The binder covered a compact surface on an SCP2 domain-containing protein from Actinomycetota. This surface ran from a helix bearing exposed isoleucines, through a short strand and a glycine-containing loop, to a stretch where proline and leucine lay among charged residues. The binder was a helical miniprotein of 83 residues. Every structure and effect reported here was computed, not measured.

Target sequence: MVKKIKYLSDEWIEKLNSVAQSHKGLSEATNDIELVIEYRVIGETIIAWQIKINKGDIDISFRGDSEPDVWFETNLSTAVSLFEGKINPLTAIIEGTMDIGGDPRKLLEKSIVFEQLDNLFETIRPVTGINVR

Starting binder sequence: SEEEEIEREMERAIRLILRALRYERRGLPPPENAEEEAEEVLRILERLSLEQMNRFLRRLQRRAARMIEEDEREERRRGGGRQ

The two are predicted to dock like this:
């Protein structure tokens, strides 16, 4: 029986960060980019975590003092669906199930970055346990 | 005027996005010129100020909600819809 890491736990963030730091496709796609993306999951509490990109160097952590360039906000159910690849992020924004703020223009023409982020999430998905309510 | 041109460009971008969304929701292959239309949308959005981007997003979301509601009503009339 494979032990799974709880989605959005400290261990999950640490695992995602570890995989991200060795992810060659993401490093290459972000070689010329400086960007802080924040994800906010709203429930009984708010879980905010960030992907910090510094010219190919990736750091993933819960939100500290860094102001994001762009942020996304969802409830837990939507966050889980996005993580599982069941819904398209652009569709979620258009339909209003995901909010976007900060400066969304900074994401324009970044499709390869998001393709590599999708690949990263797919890599960790098999070891992630969804324990939502 | 310049503001009138920006409004026309925003309206065009909304129409292109909603057309693409409708194809996706219906399970249809993308329209023949989808890549060219996506590039046009990007060119429009790149020139918007932050205030204009926020106005664009609100308008897009309102229009999308109407389109989805109309599509779902039509699906219920045909008996095809909810599963």
């Amino acid at each position: 029986m494979v032990k799974k890491i709880k989605y959005l736990s400290d261990e999950w963030i640490e695992k995602l960060n570890s995989v991200a730091q060795s992810h060659k496709g993401l490093s290459e796609a972000t070689n010329d980019i400086e960007l802080v993306i924040e994800y906010r999951v709203i429930g009984e509490t708010i879980i905010a975590w960030q992907i910090k990109i510094n010219k190919g160097d990736i750091d993933i952590s819960f939100r500290g003092d860094s102001e994001p360039d762009v942020w996304f906000e969802t409830n837990l159910s939507t966050a889980v669906s996005l993580f599982e690849g069941k819904i398209n992020p652009l569709t979620a924004i258009i339909e209003g199930t995901m909010d976007i703020g900060g400066d969304p223009r900074k994401l324009l023409e970044k499709s390869i970055v998001f393709e590599q982020l999708d690949n990263l999430f797919e890599t960790i998905r098999p070891v992630t346990g969804i324990n939502v309510r | 005027s310049e503001e009138e041109e920006i409004e026309r460009e925003m309206e065009r971008a909304i129409r292109l996005i909603l057309r693409a969304l409708r194809y996706e929701r219906r399970g249809l292959p993308p329209p023949e010129n989808a890549e060219e239309e996506a590039e046009e949308v990007l060119r429009i959005l790149e020139r918007l100020s932050l205030e204009q981007m926020n106005r664009f997003l609100r308008r897009l979301q309102r229009r999308a909600a109407r389109m989805i509601e109309e599509d779902e009503r039509e699906e219920r009339r045909r008996g095809g819809g909810r599963q």

In the starting model, binder Ile17 in helix 1 and Leu60, Gln61 and Ala64 in helix 3 gathered around target Ile94, while binder Arg25 and Ile68 met target Glu95. Helix 2, the following loop and the start of helix 3 faced the target from Asp103 to Glu109. Each round made a substitution in the running best, initially the starting binder, and was judged against it.

## Round 1: M53L

The M53L variant showed a loss of predicted affinity. Met53, in binder helix 3, rested against target Pro104 and Arg105. Leucine touched both, but the backbone hydrogen bond from binder Leu48 to target Arg105 disappeared, suggesting that a branched side chain fitted less well than flexible methionine. Met53 was retained.

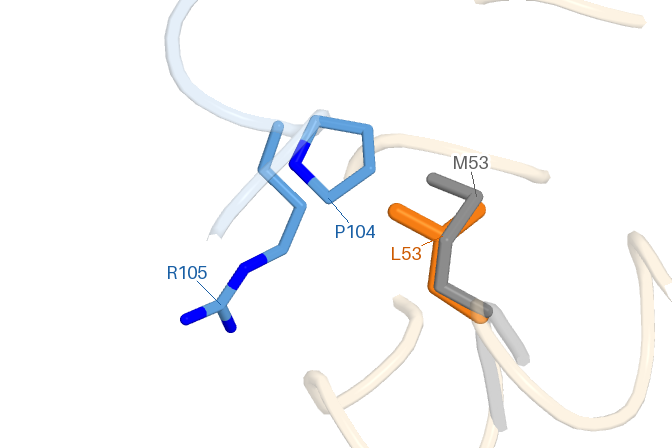
M53L beside target Pro104 and Arg105, with the old side chain gray, the new one orange and target residues blue. These views use one predicted model apiece and draw its polar contacts as dashes; the discussion ignores those that don't recur across predictions.

## Round 2: Q61E

Predicted affinity for the Q61E variant fell sharply. Binder Gln61 had hydrogen-bonded to the backbone of target Ile93 and lain against Ile94. Glutamate lost both contacts and sat by target Gly96, near the negative charge of Asp99. Its inability to donate a hydrogen bond, together with charge repulsion, probably explained the loss. The substitution was discarded.

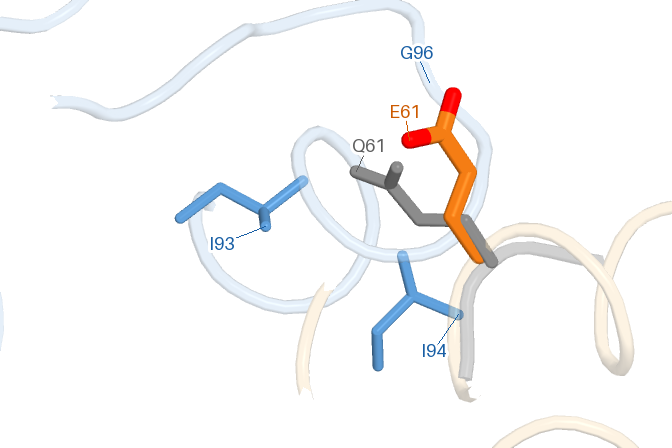
Q61E with target Ile93, Ile94 and Gly96.

## Round 3: E46R

E46R was predicted to favor complex formation. Glu46, in binder helix 2, had placed a negative charge near target Glu109, whereas arginine lay against that residue and formed a salt bridge with it. The gain could have reflected the new attraction, relief of repulsion, or both. This variant became the running best.

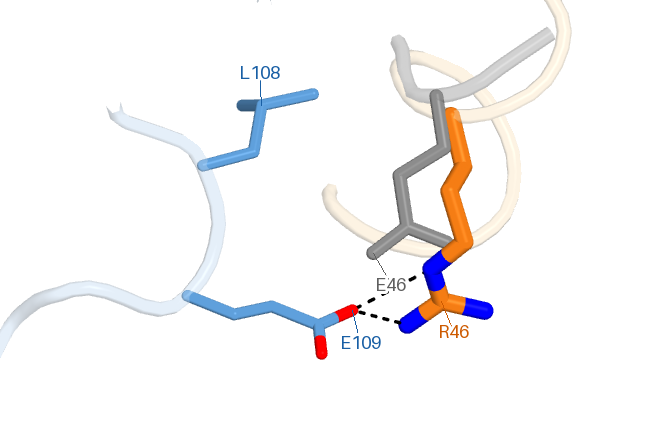
E46R with target Leu108 and Glu109.

## Round 4: R46N

With R46N, the binder's modelled hold on the target was neither tighter nor looser. Asparagine replaced the salt bridge to target Glu109 with a hydrogen bond. That a neutral residue served about equally well suggested that removing the original acid had mattered more than adding a positive charge. Arg46 stayed in the running best.

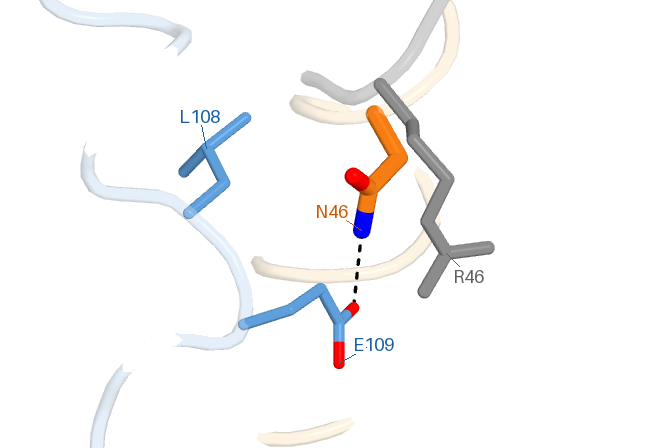
R46N with target Leu108 and Glu109.

## Round 5: M53S

Introducing M53S brought a large decline in predicted binding. Serine still touched target Arg105 but no longer reached Pro104. Binder Arg46 also lost its salt bridge, and binder Leu48 its backbone hydrogen bond. Taken with M53L, this implied that both the length and the shape of methionine helped seat this end of the binder. Met53 was kept.

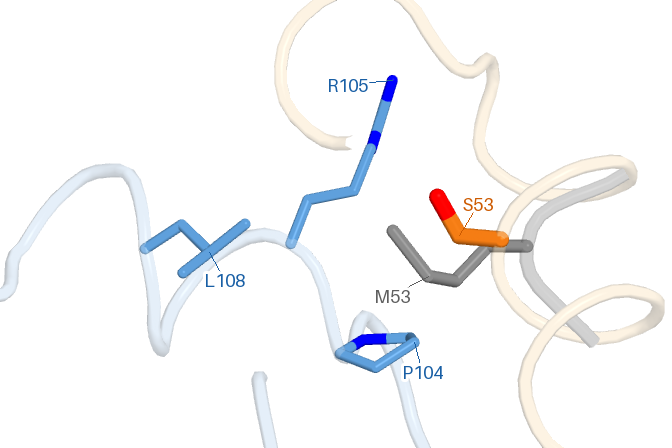
M53S with target Pro104, Arg105 and Leu108.

## Round 6: L48A

The L48A variant matched the running best in predicted affinity. This binder residue, in the loop between helices 2 and 3, bonded to target Arg105 through its backbone. Alanine preserved that bond, so the larger side chain appeared dispensable for the contact. The substitution was not carried forward.

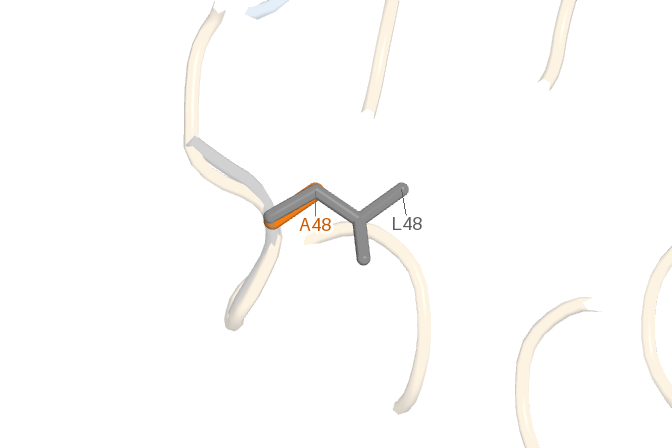
L48A, with no target residue near enough to be drawn.

## Round 7: L50T

Predicted affinity for the L50T variant stayed about the same. Leu50, early in binder helix 3, leaned on target Asp103, while threonine formed hydrogen bonds to target Asp103 and Arg105. These polar contacts may have compensated for the lost packing. The running best kept leucine.

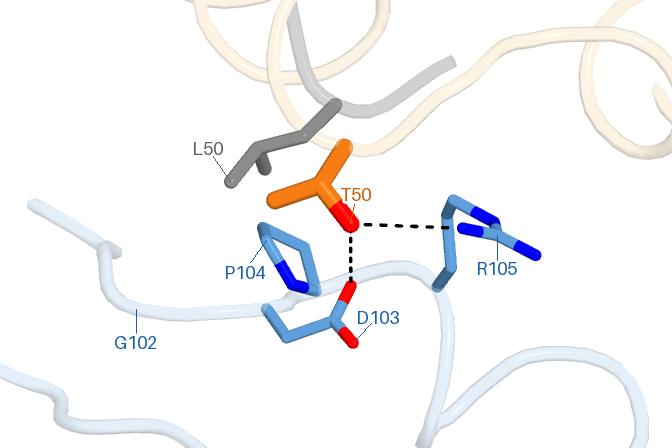
L50T with target Gly102, Asp103, Pro104 and Arg105.

## Round 8: N54Y

N54Y favored complex formation in the prediction. Asn54, in binder helix 3, had made no consistent contact with the target. Tyrosine lay against target Gly101 and hydrogen-bonded to the backbone of Gly102. Glycines leave the main chain exposed, which plausibly suited a flat ring tipped with a hydroxyl. The running best now carried E46R+N54Y.

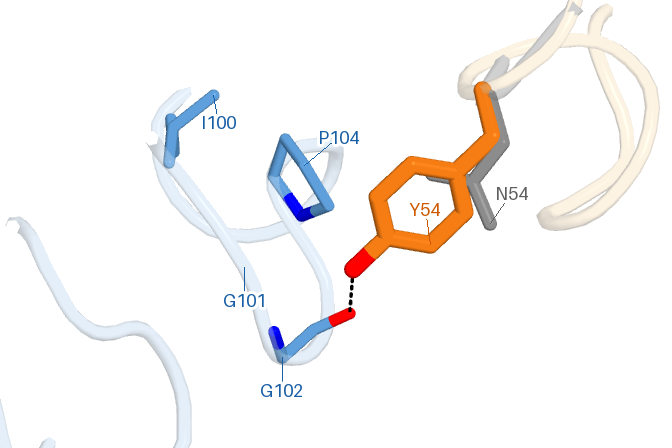
N54Y with target Ile100, Gly101, Gly102 and Pro104.

## Round 9: I17L

After I17L, the binder's computed hold was essentially unchanged. Ile17, in binder helix 1, had pressed against target Ile94, whereas leucine only grazed target Leu90 and Ile94. Binder Tyr54 gained contact with target Pro104, but binder Arg46 lost its contacts with target Glu109, and binder Leu48 its backbone bond. The contacts did not readily explain why these losses cost so little. Ile17 remained.

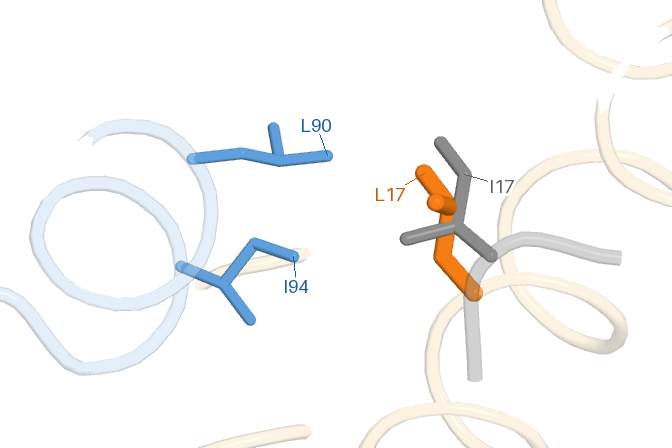
I17L with target Leu90 and Ile94.

## Round 10: Q61R

Introducing Q61R produced no clear shift in predicted binding. Arginine kept the hydrogen bond to the backbone of target Ile93 and lay along Ile93 and Ile94. It also bonded to the backbone of target Met98 and formed a salt bridge with Asp99, while binder Leu57 lost contact with target Pro104. Unlike glutamate, arginine can donate hydrogen bonds, which probably let it stand in for glutamine. The added contacts gave no net advantage, and Gln61 was retained.

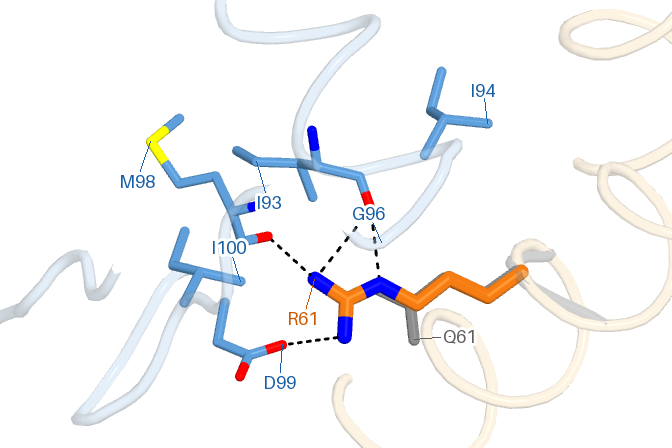
Q61R with target Ile93, Ile94, Met98 and Asp99 among the residues drawn.

## Round 11: L21D

The L21D variant was on a par with the running best in predicted affinity. Leu21, in binder helix 1, had only brushed target Thr91, Ile94 and Glu95. Aspartate sat against Glu95 despite their like charges. The hydrogen bond from binder Glu24 to target Thr91 was lost, as was the packing of binder Arg46 against target Glu109. The contacts left this tolerance unexplained, and the substitution was not adopted.

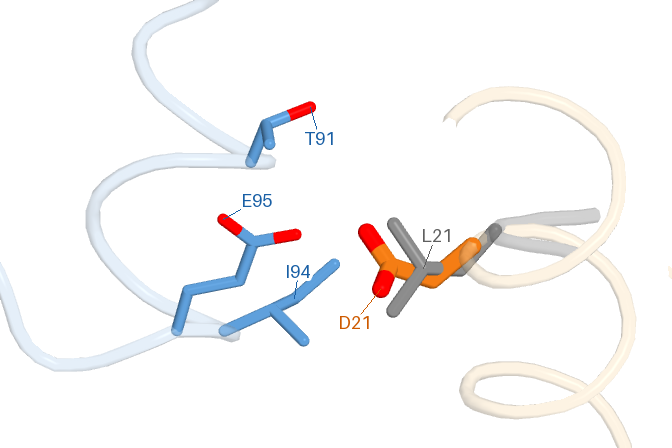
L21D with target Thr91, Ile94 and Glu95.

## Round 12: E24A

Predicted affinity for the E24A variant held roughly steady. Glu24, in binder helix 1, had hydrogen-bonded to target Thr91, and alanine made no lasting contact in its place. The bond presumably contributed little, as is common when water can satisfy the same groups. The running best was unchanged.

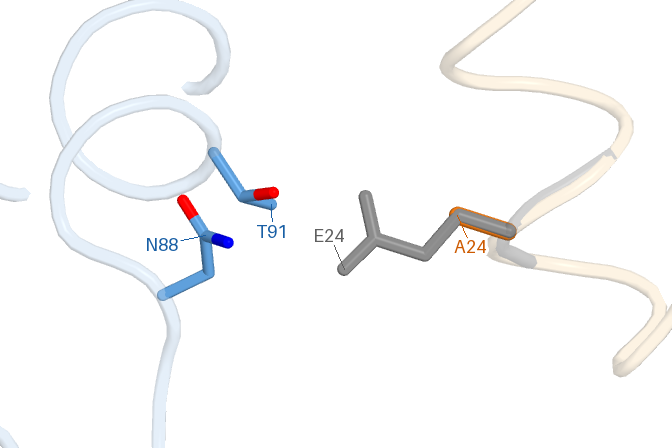
E24A with target Asn88 and Thr91.

## Round 13: R46N

R46N, now made alongside binder Tyr54, was predicted to leave complex formation largely unaffected. This time asparagine made no bond to target Glu109 and only skimmed Leu108, while the binder's tyrosine shifted its packing from target Gly101 to Pro104. The result strengthened the inference that binder position 46 chiefly needed to avoid a negative charge. Arginine was again kept.

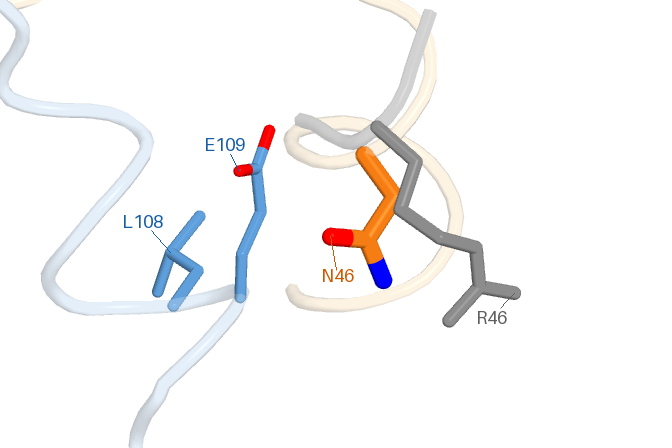
R46N with target Leu108 and Glu109.

## Round 14: Q61F

With Q61F, the binder's predicted hold became much looser. The variant could not be placed reliably on the target, so its contacts were unknown. Phenylalanine is bulky and, like glutamate, has no side-chain donor for the backbone of target Ile93, which may explain why both fared worse than glutamine or arginine. The substitution was dropped.

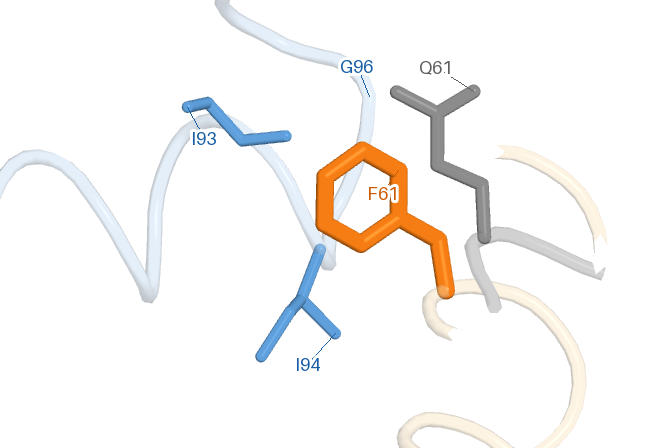
Q61F with target Ile93, Ile94 and Gly96.

## Round 15: L50D

Introducing L50D led to a steep decline in predicted binding. Binder Leu50 had rested on target Asp103, and with aspartate no dependable arrangement of the complex emerged. Repulsion between the two acids was a possible contributor, though no contacts were available to confirm it. Leu50 was retained.

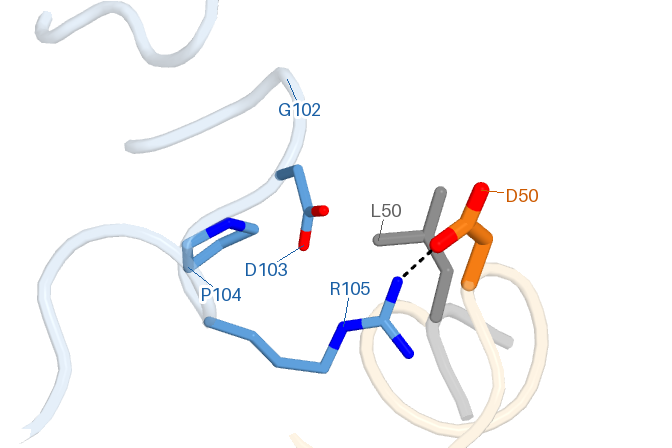
L50D with target Gly102, Asp103, Pro104 and Arg105.

## Round 16: A64L

The A64L variant lost predicted affinity. Leucine, like alanine at this site in binder helix 3, touched target Ile94, and binder Tyr54 gained contact with target Pro104. However, binder Ile17, Glu24 and Arg25 lost their respective contacts with target Ile94, Thr91 and Glu95. The larger side chain seemed to act as a wedge, holding helix 1 away from the target. Ala64 stayed.

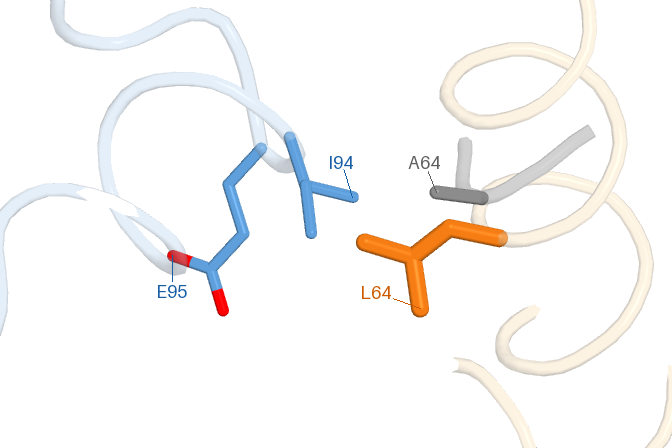
A64L with target Ile94 and Glu95.

## Round 17: L60R

Predicted affinity for the L60R variant dropped greatly. Leu60, in binder helix 3, belonged to the hydrophobic cluster around target Ile94. The variant's position on the target was too uncertain to assign contacts, but a long, charged side chain would probably be costly to bury there. The substitution was set aside.

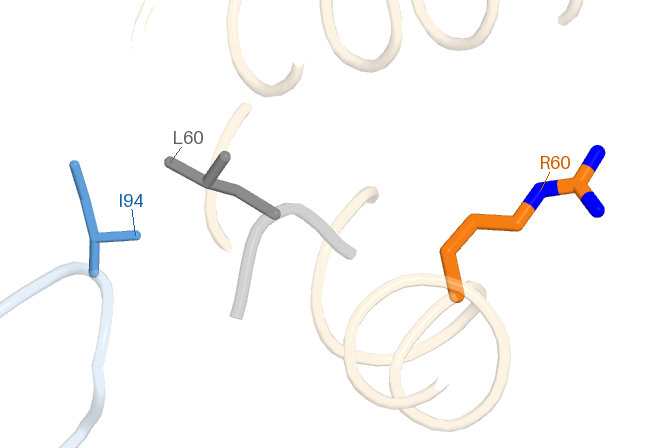
L60R, laid onto the earlier design's pose, with target Ile94.

## Round 18: L50N

L50N was predicted to strongly disfavor complex formation. Where leucine had sat against target Asp103, asparagine made only glancing contact with target residues Gly102 to Arg105. Binder Glu24, Arg25 and Leu48 also lost their polar bonds to the target. Because asparagine is neutral, charge alone could not account for the results at this position. Leucine and threonine may have supplied nonpolar surface that aspartate and asparagine lacked. Leu50 was kept.

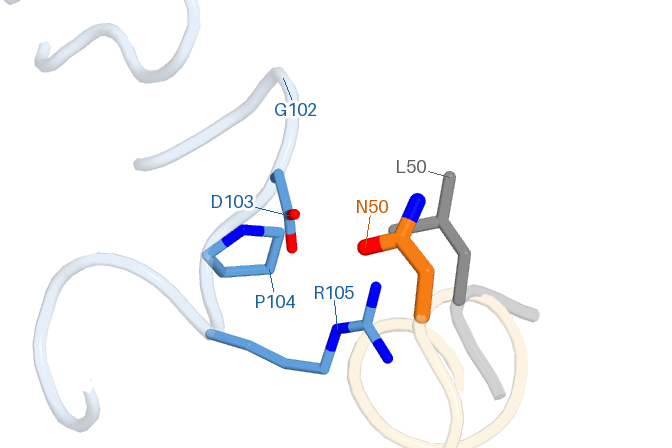
L50N with target Gly102, Asp103, Pro104 and Arg105.

## Final design and target preferences

The best design overall carried E46R+N54Y. Its predicted binding was better than that of the starting binder, and its interface was modelled with confidence.

Final binder sequence: SEEEEIEREMERAIRLILRALRYERRGLPPPENAEEEAEEVLRILRRLSLEQMYRFLRRLQRRAARMIEEDEREERRRGGGRQ

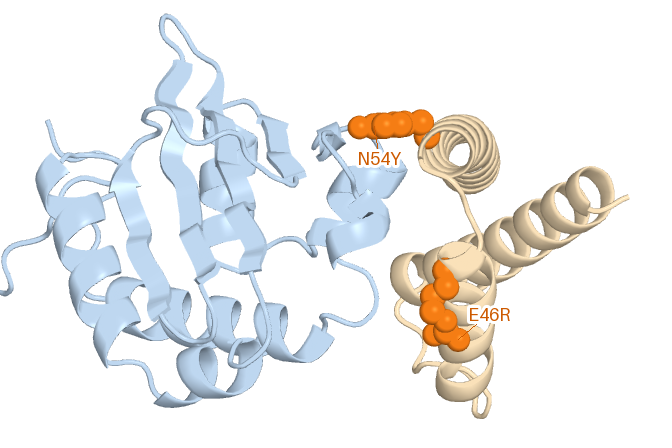
The whole final complex, with the target pale blue, the binder pale orange and the side chains that differ from the start as orange spheres.

The predictions favored a close, largely hydrophobic fit around target Ile94, with leucine at binder position 60, a small residue such as alanine at 64, and isoleucine or leucine at 17. Binder position 61 did best with a side chain able to donate a hydrogen bond to the backbone of target Ile93, either glutamine or arginine.

Along target Gly101 to Arg105, they favored methionine at binder position 53, tyrosine at 54 to cover the exposed backbone, and leucine or threonine at 50. Opposite target Glu109, binder position 46 was served about equally by arginine and neutral asparagine. The binder side chains at 21, 24 and 48 appeared less important, although each was tested with only one replacement.

The binder features to avoid, according to the predictions, were acids at 46, 50 and 61 near the target's own acidic residues, asparagine at 50, leucine or serine at 53, arginine at 60, phenylalanine at 61, and the bulk of leucine at 64.